# Design review: a nanobody against a Phycisphaerales nucleotidyltransferase domain-containing protein

Target sequence: MGQRNNMLVINGVSFDLDAISSLCRRAGVVRAYLFGSILTDRFTPQSDVDILVETDADHRPGLLALGGLQMDLSELVGRTVHLSMLSGVPMEDRRRLLSGARVLDAA

Starting nanobody sequence: QVQLAESGGGLVQPGGSLRLSCSASGGTSRIYFMGWYRQAPGKQRELVASISMLASGYTNYADSVKGRFTISRDNVEKRVYLEMNNLKPEDTAVYYCNAADSRADYWGQGTQVTVSS

Structure prediction before any mutation:
Amino acid sequence: MGQRNNMLVINGVSFDLDAISSLCRRAGVVRAYLFGSILTDRFTPQSDVDILVETDADHRPGLLALGGLQMDLSELVGRTVHLSMLSGVPMEDRRRLLSGARVLDAA
Amino acid sequence: QVQLAESGGGLVQPGGSLRLSCSASGGTSRIYFMGWYRQAPGKQRELVASISMLASGYTNYADSVKGRFTISRDNVEKRVYLEMNNLKPEDTAVYYCNAADSRADYWGQGTQVTVSS
Repeated sequence: MGQRNNMLVINGVSFDLDAISSLCRRAGVVRAYLFGSILTDRFTPQSDVDILVETDADHRPGLLALGGLQMDLSELVGRTVHLSMLSGVPMEDRRRLLSGARVLDAA
Repeated sequence: QVQLAESGGGLVQPGGSLRLSCSASGGTSRIYFMGWYRQAPGKQRELVASISMLASGYTNYADSVKGRFTISRDNVEKRVYLEMNNLKPEDTAVYYCNAADSRADYWGQGTQVTVSS
């Protein structure tokens, strides 16, 4: 473990990348992205934070694991987080969604 | 700052049971995981079980212990338990309590579990 936090701040919301990576990995998520209003000037104090997750094709987490991850990320981030799975996005929309997304990557 | 205190280890016959306990103190409000790792002589430390200390309480287990070990928590007291059933000689190891917050992992001093006939 590093002794230094990887912190990303966007629109006044703090994202502890090491903690997010740890929560995601334990839930079977291989990559997470920010998308939606958090990345724009339309984000408000009432806005949810949208997070898109990629999972291993062979080891997809169940609904309980994803629900738990959503609850834990919401507590960690201090705002309501809405999780979406990349596999649940229609194939024709994925390129556009990912092109505007920001990777939540702890180095 | 965070201090972990383990208890519950010991010597047990194969097929027996043990219950490990760990409490966290010293600035514990930001701990997001607690759990147990183990290390046998000459082997690397490996995850045994972990539990979210956030809202979900979601648990994870190593494949080698699934169905035999159960992790649980008292999130108010920042305490976790490991119920170890149907113990086998290959479970013999030093068991370390682990906690994680945004800054670091913290480790207990370890408690010996020995499964021997």

The site comprised the target's N-terminal loop (Met1 to Arg4), a strand residue (Asp16) and two helical stretches, Asp18 to Ala27 and Leu64 to Glu75. Residues are numbered sequentially along each chain, not by an antibody scheme.

All structures and binding outcomes here were computed, and none was measured. Each mutant was compared with its parent, the best design up to that point. The first parent was the starting nanobody, which could not be placed on the target with confidence.

## 1. Aspartate 105 to phenylalanine

If aspartate 105 in CDR3 became phenylalanine, the binder was predicted to bind worse. An acid gave way to an aromatic ring, but neither design had a reliable pose, so no contact explained the decline.

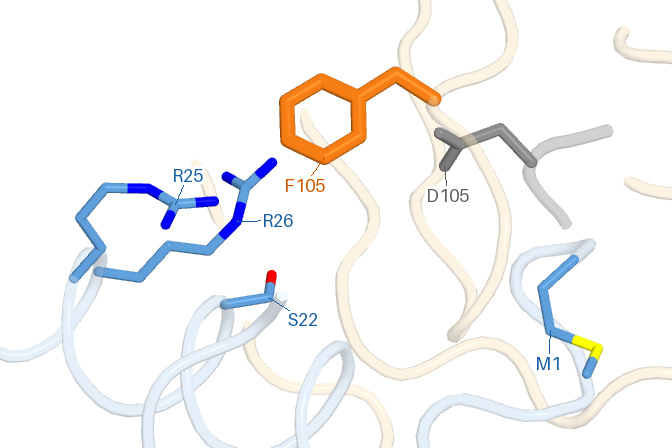
Aspartate 105 to phenylalanine near target Met1, Ser22, Arg25 and Arg26, with the old side chain gray, the new one orange and target residues blue. Only one of the repeated predictions is pictured each time, with dashes for its possible hydrogen bonds; the description keeps to bonds found in a majority of the models.

## 2. Serine 52 to glutamine

Our model estimated that changing serine 52 to glutamine diminished binding. The longer polar side chain in CDR2 left the binder's placement unresolved, and the cause of the loss was unclear.

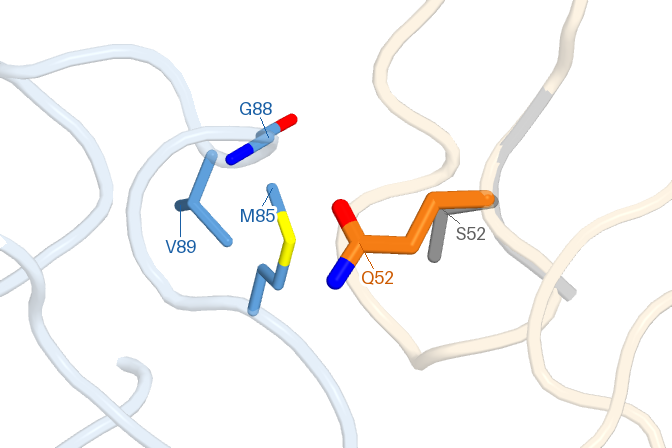
Serine 52 to glutamine near target Met85, Gly88 and Val89, with the old binder laid onto the new pose.

## 3. Tyrosine 32 to aspartate

Changing tyrosine 32 to aspartate probably impaired binding, by the prediction. CDR1 traded a broad aromatic surface for a small charged group, though there were still no dependable contacts to compare.

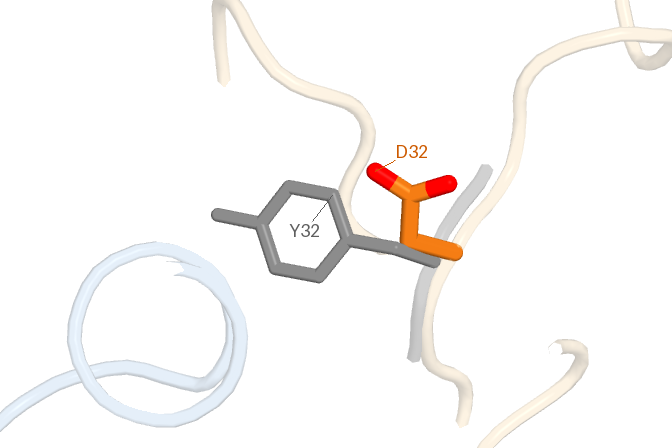
Tyrosine 32 to aspartate, with the old binder laid onto the new pose and no target residue close enough to draw.

## 4. Phenylalanine 33 to aspartate, serine 102 to alanine

The mutant with phenylalanine 33 changed to aspartate and serine 102 to alanine was expected to bind less tightly than the parent. CDR1 gained a charge and CDR3 lost a hydroxyl. The pose stayed uncertain, and the two effects could not be separated.

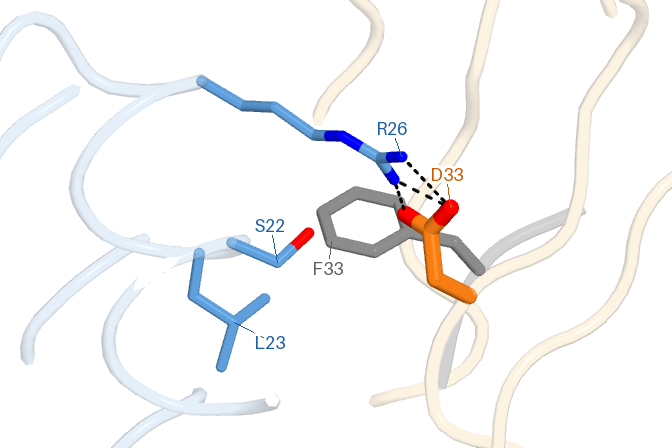
Phenylalanine 33 to aspartate near target Ser22, Leu23 and Arg26.

## 5. Serine 50 to glycine, serine 56 to asparagine

Swapping serine 50 for glycine and serine 56 for asparagine, both in CDR2, left a weaker predicted binder. Again there was no trustworthy interface to interpret, and the starting design remained the parent.

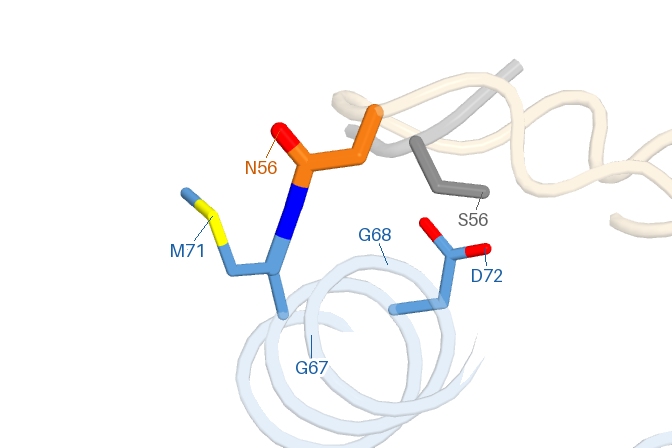
Serine 56 to asparagine near target Gly67, Gly68, Met71 and Asp72.

## 6. Phenylalanine 33 to alanine, arginine 103 to asparagine

If phenylalanine 33 became alanine and arginine 103 became asparagine, the binder was predicted to bind better. A credible pose appeared for the first time. Ala33 in CDR1 rested against target Arg26, while Asn103 in CDR3 grazed target Gly2, Gln3 and Arg4.

Removing the ring may have made room for Arg26, and removing a positive charge may have eased repulsion from Arg4. Neither idea was tested alone. Both substitutions went into the new parent.

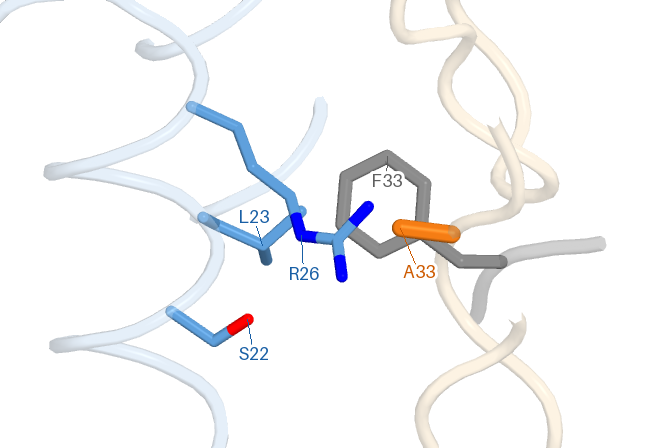
Phenylalanine 33 to alanine near target Ser22, Leu23 and Arg26.

## 7. Serine 56 to asparagine

Our model estimated that serine 56 to asparagine, made alone, sharply diminished binding. In the parent, Ser56 lay against target Gly68 and Met71 and hydrogen-bonded to target Asp72 through both backbone and side chain. The mutant had no reliable pose. Asparagine can also donate hydrogen bonds, so the likely difficulty was its size and geometry so close to the helix.

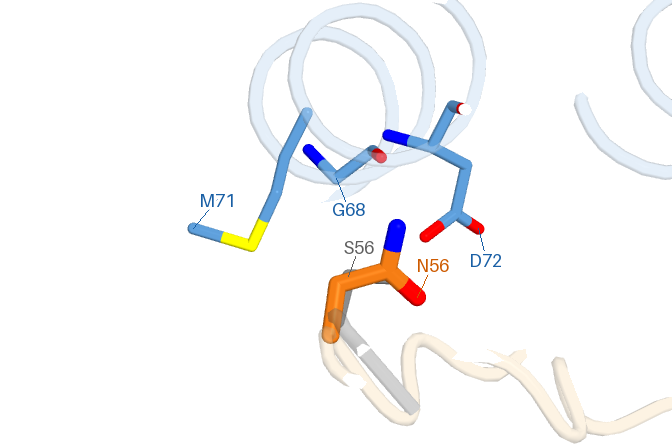
Serine 56 to asparagine near target Gly68, Met71 and Asp72, with the mutant laid onto the parent's pose.

## 8. Leucine 54 to valine, tyrosine 58 to tryptophan

Changing leucine 54 to valine and tyrosine 58 to tryptophan probably impaired binding severely, according to the calculation. In the parent's CDR2, Leu54 leaned on target Asp72 and Glu75. Tyr58 touched target Ala27, Gly68, Leu69 and Asp72 and hydrogen-bonded to the backbone of target Leu23.

The mutant could no longer be placed confidently. Valine may have fallen short of its partners, or tryptophan may have crowded the space between the helices.

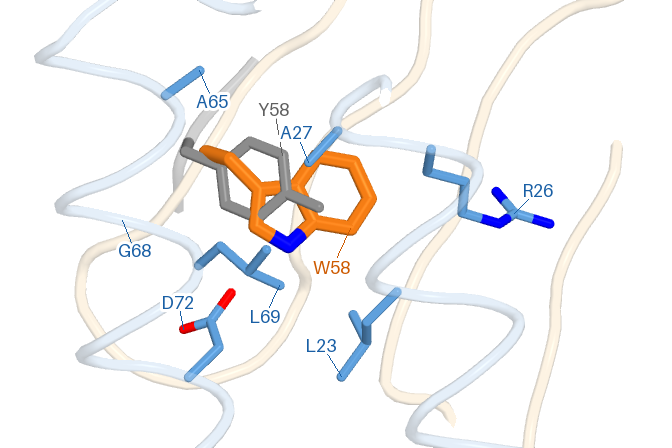
Tyrosine 58 to tryptophan near target Leu23, Ala27, Gly68, Leu69 and Asp72, with the mutant laid onto the parent's pose.

## 9. Serine 50 to tryptophan, alanine 104 to tyrosine

The mutant with serine 50 changed to tryptophan and alanine 104 to tyrosine was expected to bind less tightly than the parent. Ser50 had nestled against target Arg26 and hydrogen-bonded to it, while the backbone of Ala104 in CDR3 had bonded to target Arg4. With two large rings added, the pose became uncertain. Crowding was plausible at either position.

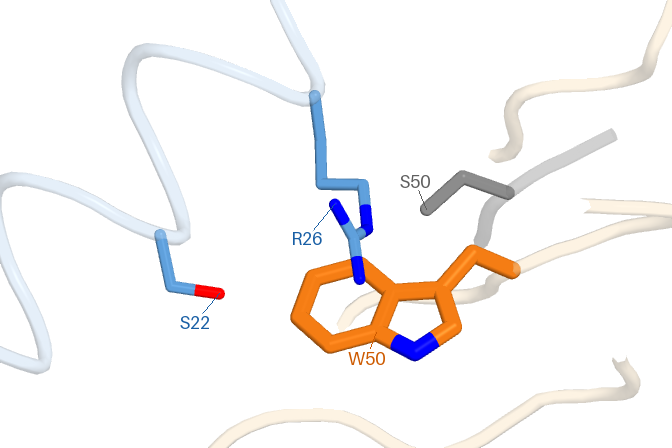
Serine 50 to tryptophan near target Ser22 and Arg26.

## 10. Tyrosine 32 to tryptophan, serine 50 to tyrosine

Swapping tyrosine 32 for tryptophan and serine 50 for tyrosine left a much weaker predicted binder. Tyr32 had covered target Ala19, Ser22 and Leu23 while hydrogen-bonding to target Arg4, a double role suited to a ring with a hydroxyl. Tryptophan lacked that hydroxyl, and tyrosine put bulk where Ser50 had met target Arg26. Either could have accounted for the loss of a dependable pose.

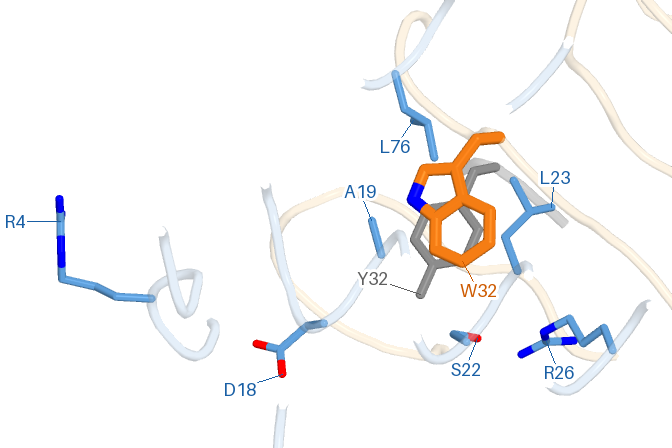
Tyrosine 32 to tryptophan near target Arg4, Ala19, Ser22 and Leu23.

## 11. Serine 102 to alanine

If serine 102 alone became alanine, the binder was predicted to bind worse. Ser102 had hydrogen-bonded to target Asp16, and the mutant had no convincing placement. Since only a hydroxyl was removed, that bond probably helped to hold CDR3 in this parent.

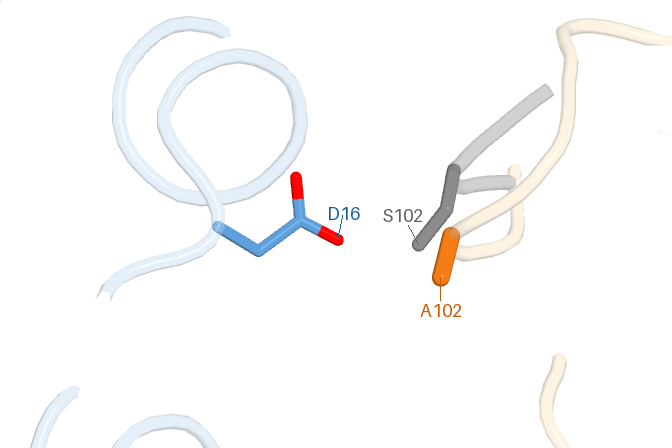
Serine 102 to alanine near target Asp16.

## 12. Tyrosine 58 to phenylalanine, alanine 104 to lysine

Our model estimated that tyrosine 58 to phenylalanine, with alanine 104 to lysine, left binding about unchanged. Phe58 lost the hydrogen bond to the backbone of target Leu23 but still touched that residue, along with target Ala27, Gly68, Leu69 and Asp72. Lys104 made no lasting contact, whereas Ala104 had bonded to target Arg4.

Unless the substitutions offset each other, neither hydrogen bond was essential. The parent was kept.

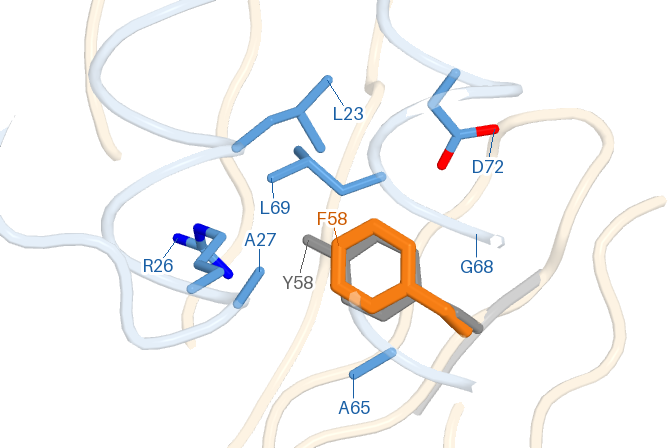
Tyrosine 58 to phenylalanine near target Leu23, Ala27, Gly68, Leu69 and Asp72.

## 13. Tyrosine 58 to leucine, alanine 100 to glutamate

Changing tyrosine 58 to leucine and alanine 100 to glutamate probably improved binding greatly, as modelled. Ala100 in CDR3 had only skimmed target Arg4, Ser22 and Arg26. Glu100 formed a salt bridge with Arg26 and a hydrogen bond to Ser22. Leu58 gave up most of the tyrosine's contacts and settled against target Ala27 and Ala65.

Elsewhere, binder Leu54 reached target Leu23, and the backbone of binder Ala55 bonded to target Asp72. Target Arg26 lost its hydrogen bonds with binder Asn60 and Asn98, and its close packing with binder Ser50.

An acid among the target's arginines was an attractive explanation, but leucine's fit on two alanines could also have contributed. Both substitutions were carried forward.

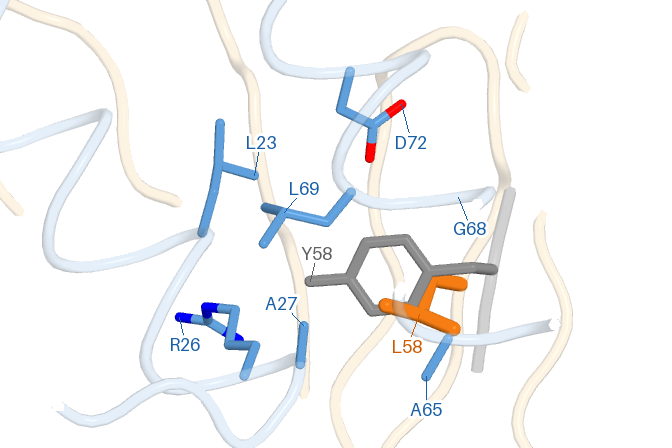
Tyrosine 58 to leucine near target Leu23, Ala27, Ala65, Gly68 and Asp72.

## 14. Alanine 33 to leucine

The alanine 33 to leucine mutant was expected to bind more tightly than the parent. Leu33 lay against target Arg26, as alanine had, but the binder's framework now joined in. Tyr37 hydrogen-bonded to the arginine, Leu47 pressed against it, and Asn60 regained its bond to the arginine's backbone. Binder Leu54 lost contact with target Leu23.

Leucine may have supported the arginine's hydrocarbon stem better than alanine, without the rigid bulk of the original phenylalanine. This mutant became the parent.

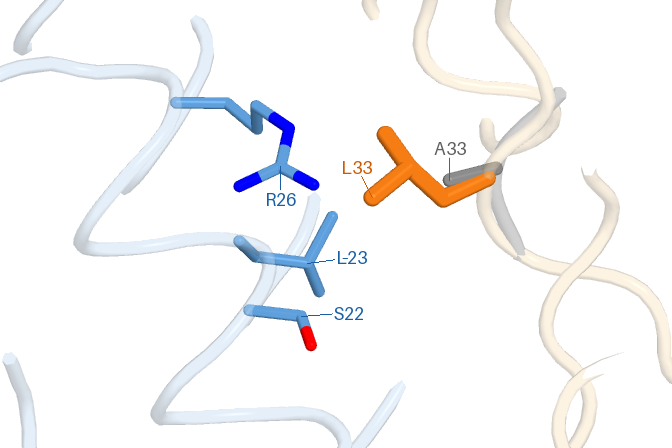
Alanine 33 to leucine near target Ser22, Leu23 and Arg26.

## 15. Serine 56 to proline, leucine 58 to tyrosine

Swapping serine 56 for proline and leucine 58 for tyrosine left a far weaker predicted binder, with no reliable pose. Ser56 had touched target Gly68 and bonded to target Asp72, while Leu58 had met target Ala27 and Ala65.

Proline has neither a hydroxyl nor a backbone NH to offer an aspartate, which made it the likelier cause. Tyrosine had been accommodated at 58 earlier, but might no longer have fitted.

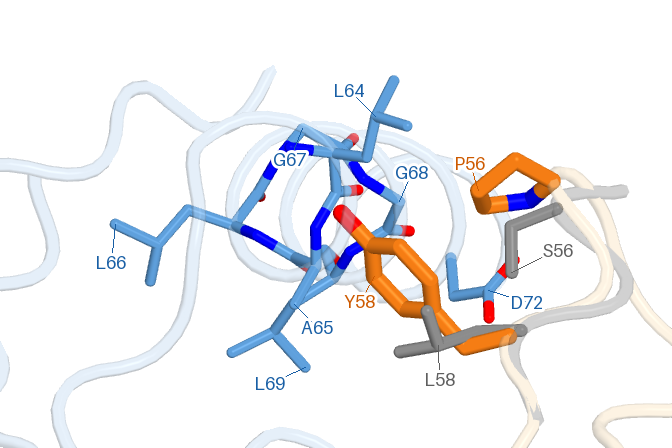
Serine 56 to proline and leucine 58 to tyrosine near target Ala65, Gly68, Leu69 and Asp72, with the mutant laid onto the parent's pose.

## 16. Serine 50 to lysine, aspartate 105 to proline

If serine 50 became lysine and aspartate 105 became proline, the binder was predicted to bind much worse. Lys50 lost serine's hydrogen bond to target Arg26 and found no stable partner. Asp105 had made a salt bridge with target Arg4 and a backbone-to-backbone bond with target Met1, whereas Pro105 merely brushed Arg4.

Binder Tyr32 also lost its bond to Arg4, and binder Tyr37 and Leu47 released Arg26. New contacts from binder Leu33 and Leu54 to target Leu23, and from the binder's Leu58 backbone to Arg26, did not compensate. Adding a positive charge and removing a negative one probably suited this arginine-rich surface poorly.

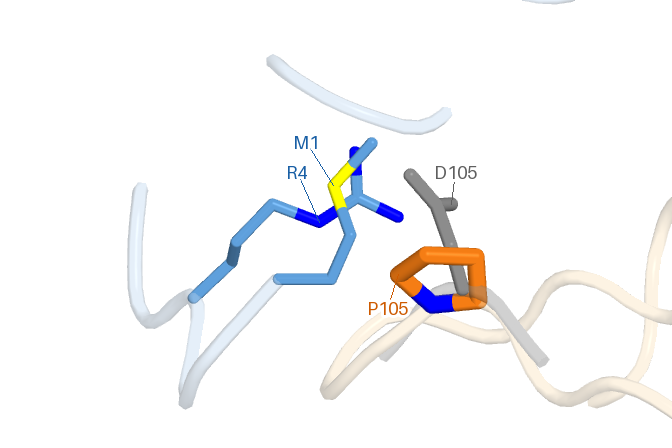
Aspartate 105 to proline near target Met1 and Arg4.

## 17. Leucine 58 to methionine, aspartate 101 to asparagine

Our model estimated that leucine 58 to methionine, with aspartate 101 to asparagine, diminished binding. Met58 kept the contacts with target Ala27 and Ala65, and Asn101 in CDR3 kept the backbone bond to target Arg4. Binder Arg30 gained a salt bridge with target Glu75 and binder Leu33 reached target Ser22, while binder Tyr32 lost target Leu23.

These shifts did not clearly explain the decline. Methionine's flexibility or the loss of negative charge near Arg4 may have mattered. The parent was retained.

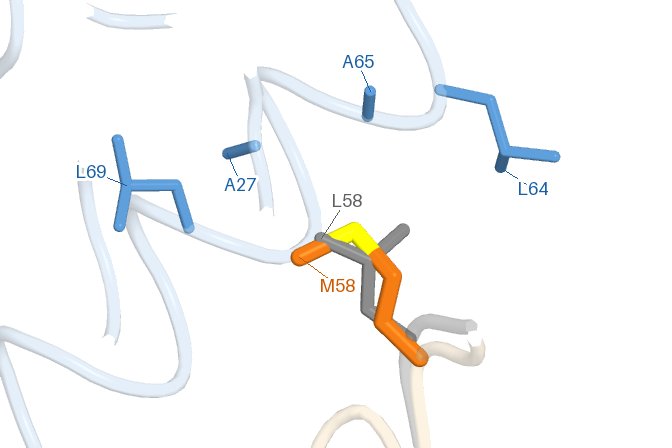
Leucine 58 to methionine near target Ala27, Leu64, Ala65 and Leu69.

## The final design and what the target wants

The best design was mutant 14: QVQLAESGGGLVQPGGSLRLSCSASGGTSRIYLMGWYRQAPGKQRELVASISMLASGLTNYADSVKGRFTISRDNVEKRVYLEMNNLKPEDTAVYYCNAEDSNADYWGQGTQVTVSS

It differed from the start by phenylalanine 33 to leucine, tyrosine 58 to leucine, alanine 100 to glutamate and arginine 103 to asparagine. It was predicted to bind far better than the start, with a confidently modelled interface.

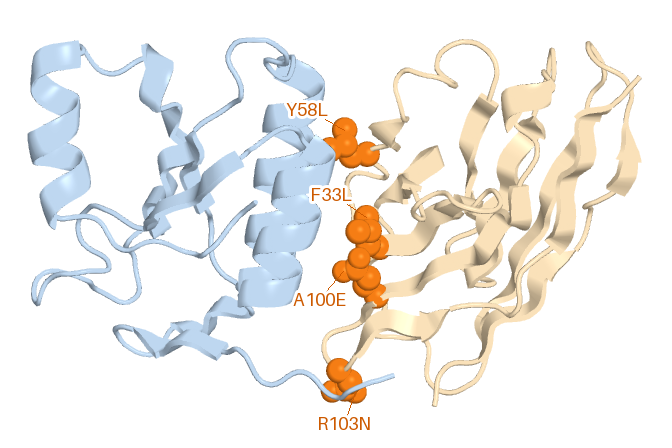
The final complex, with the target pale blue, the binder pale orange and side chains that differ from the start as orange spheres.

The predictions favored a binder built around two target arginines. Arg26 was enclosed by aliphatic side chains at binder positions 33 and 47, hydrogen bonds from Tyr37, Ser50 and Asn60, and the acid of Glu100. Arg4 formed salt bridges with binder Glu100 and Asp105, and hydrogen bonds with Tyr32 and the backbone at 101, 103 and 104. The ring of binder Tyr32 also covered target Ala19 and Leu23.

Along the other helix, the predictions favored small CDR2 residues, with Ser52, Ala55 and Ser56 bonding to target Asp72 and Leu54 resting alongside. Binder position 58 suited a hydrophobic side chain, with leucine in the best design. Ser102 appeared worth keeping, although its bond to target Asp16 was absent from the final interface.

The clearest things to avoid were enlarging binder Ser56 and removing the hydroxyl of Ser102, each tested alone. On evidence from paired substitutions only, the predictions also disfavored bulk or positive charge at 50, tryptophan at 32 or 58, proline at 56, and loss of the CDR3 acids facing the target's arginines.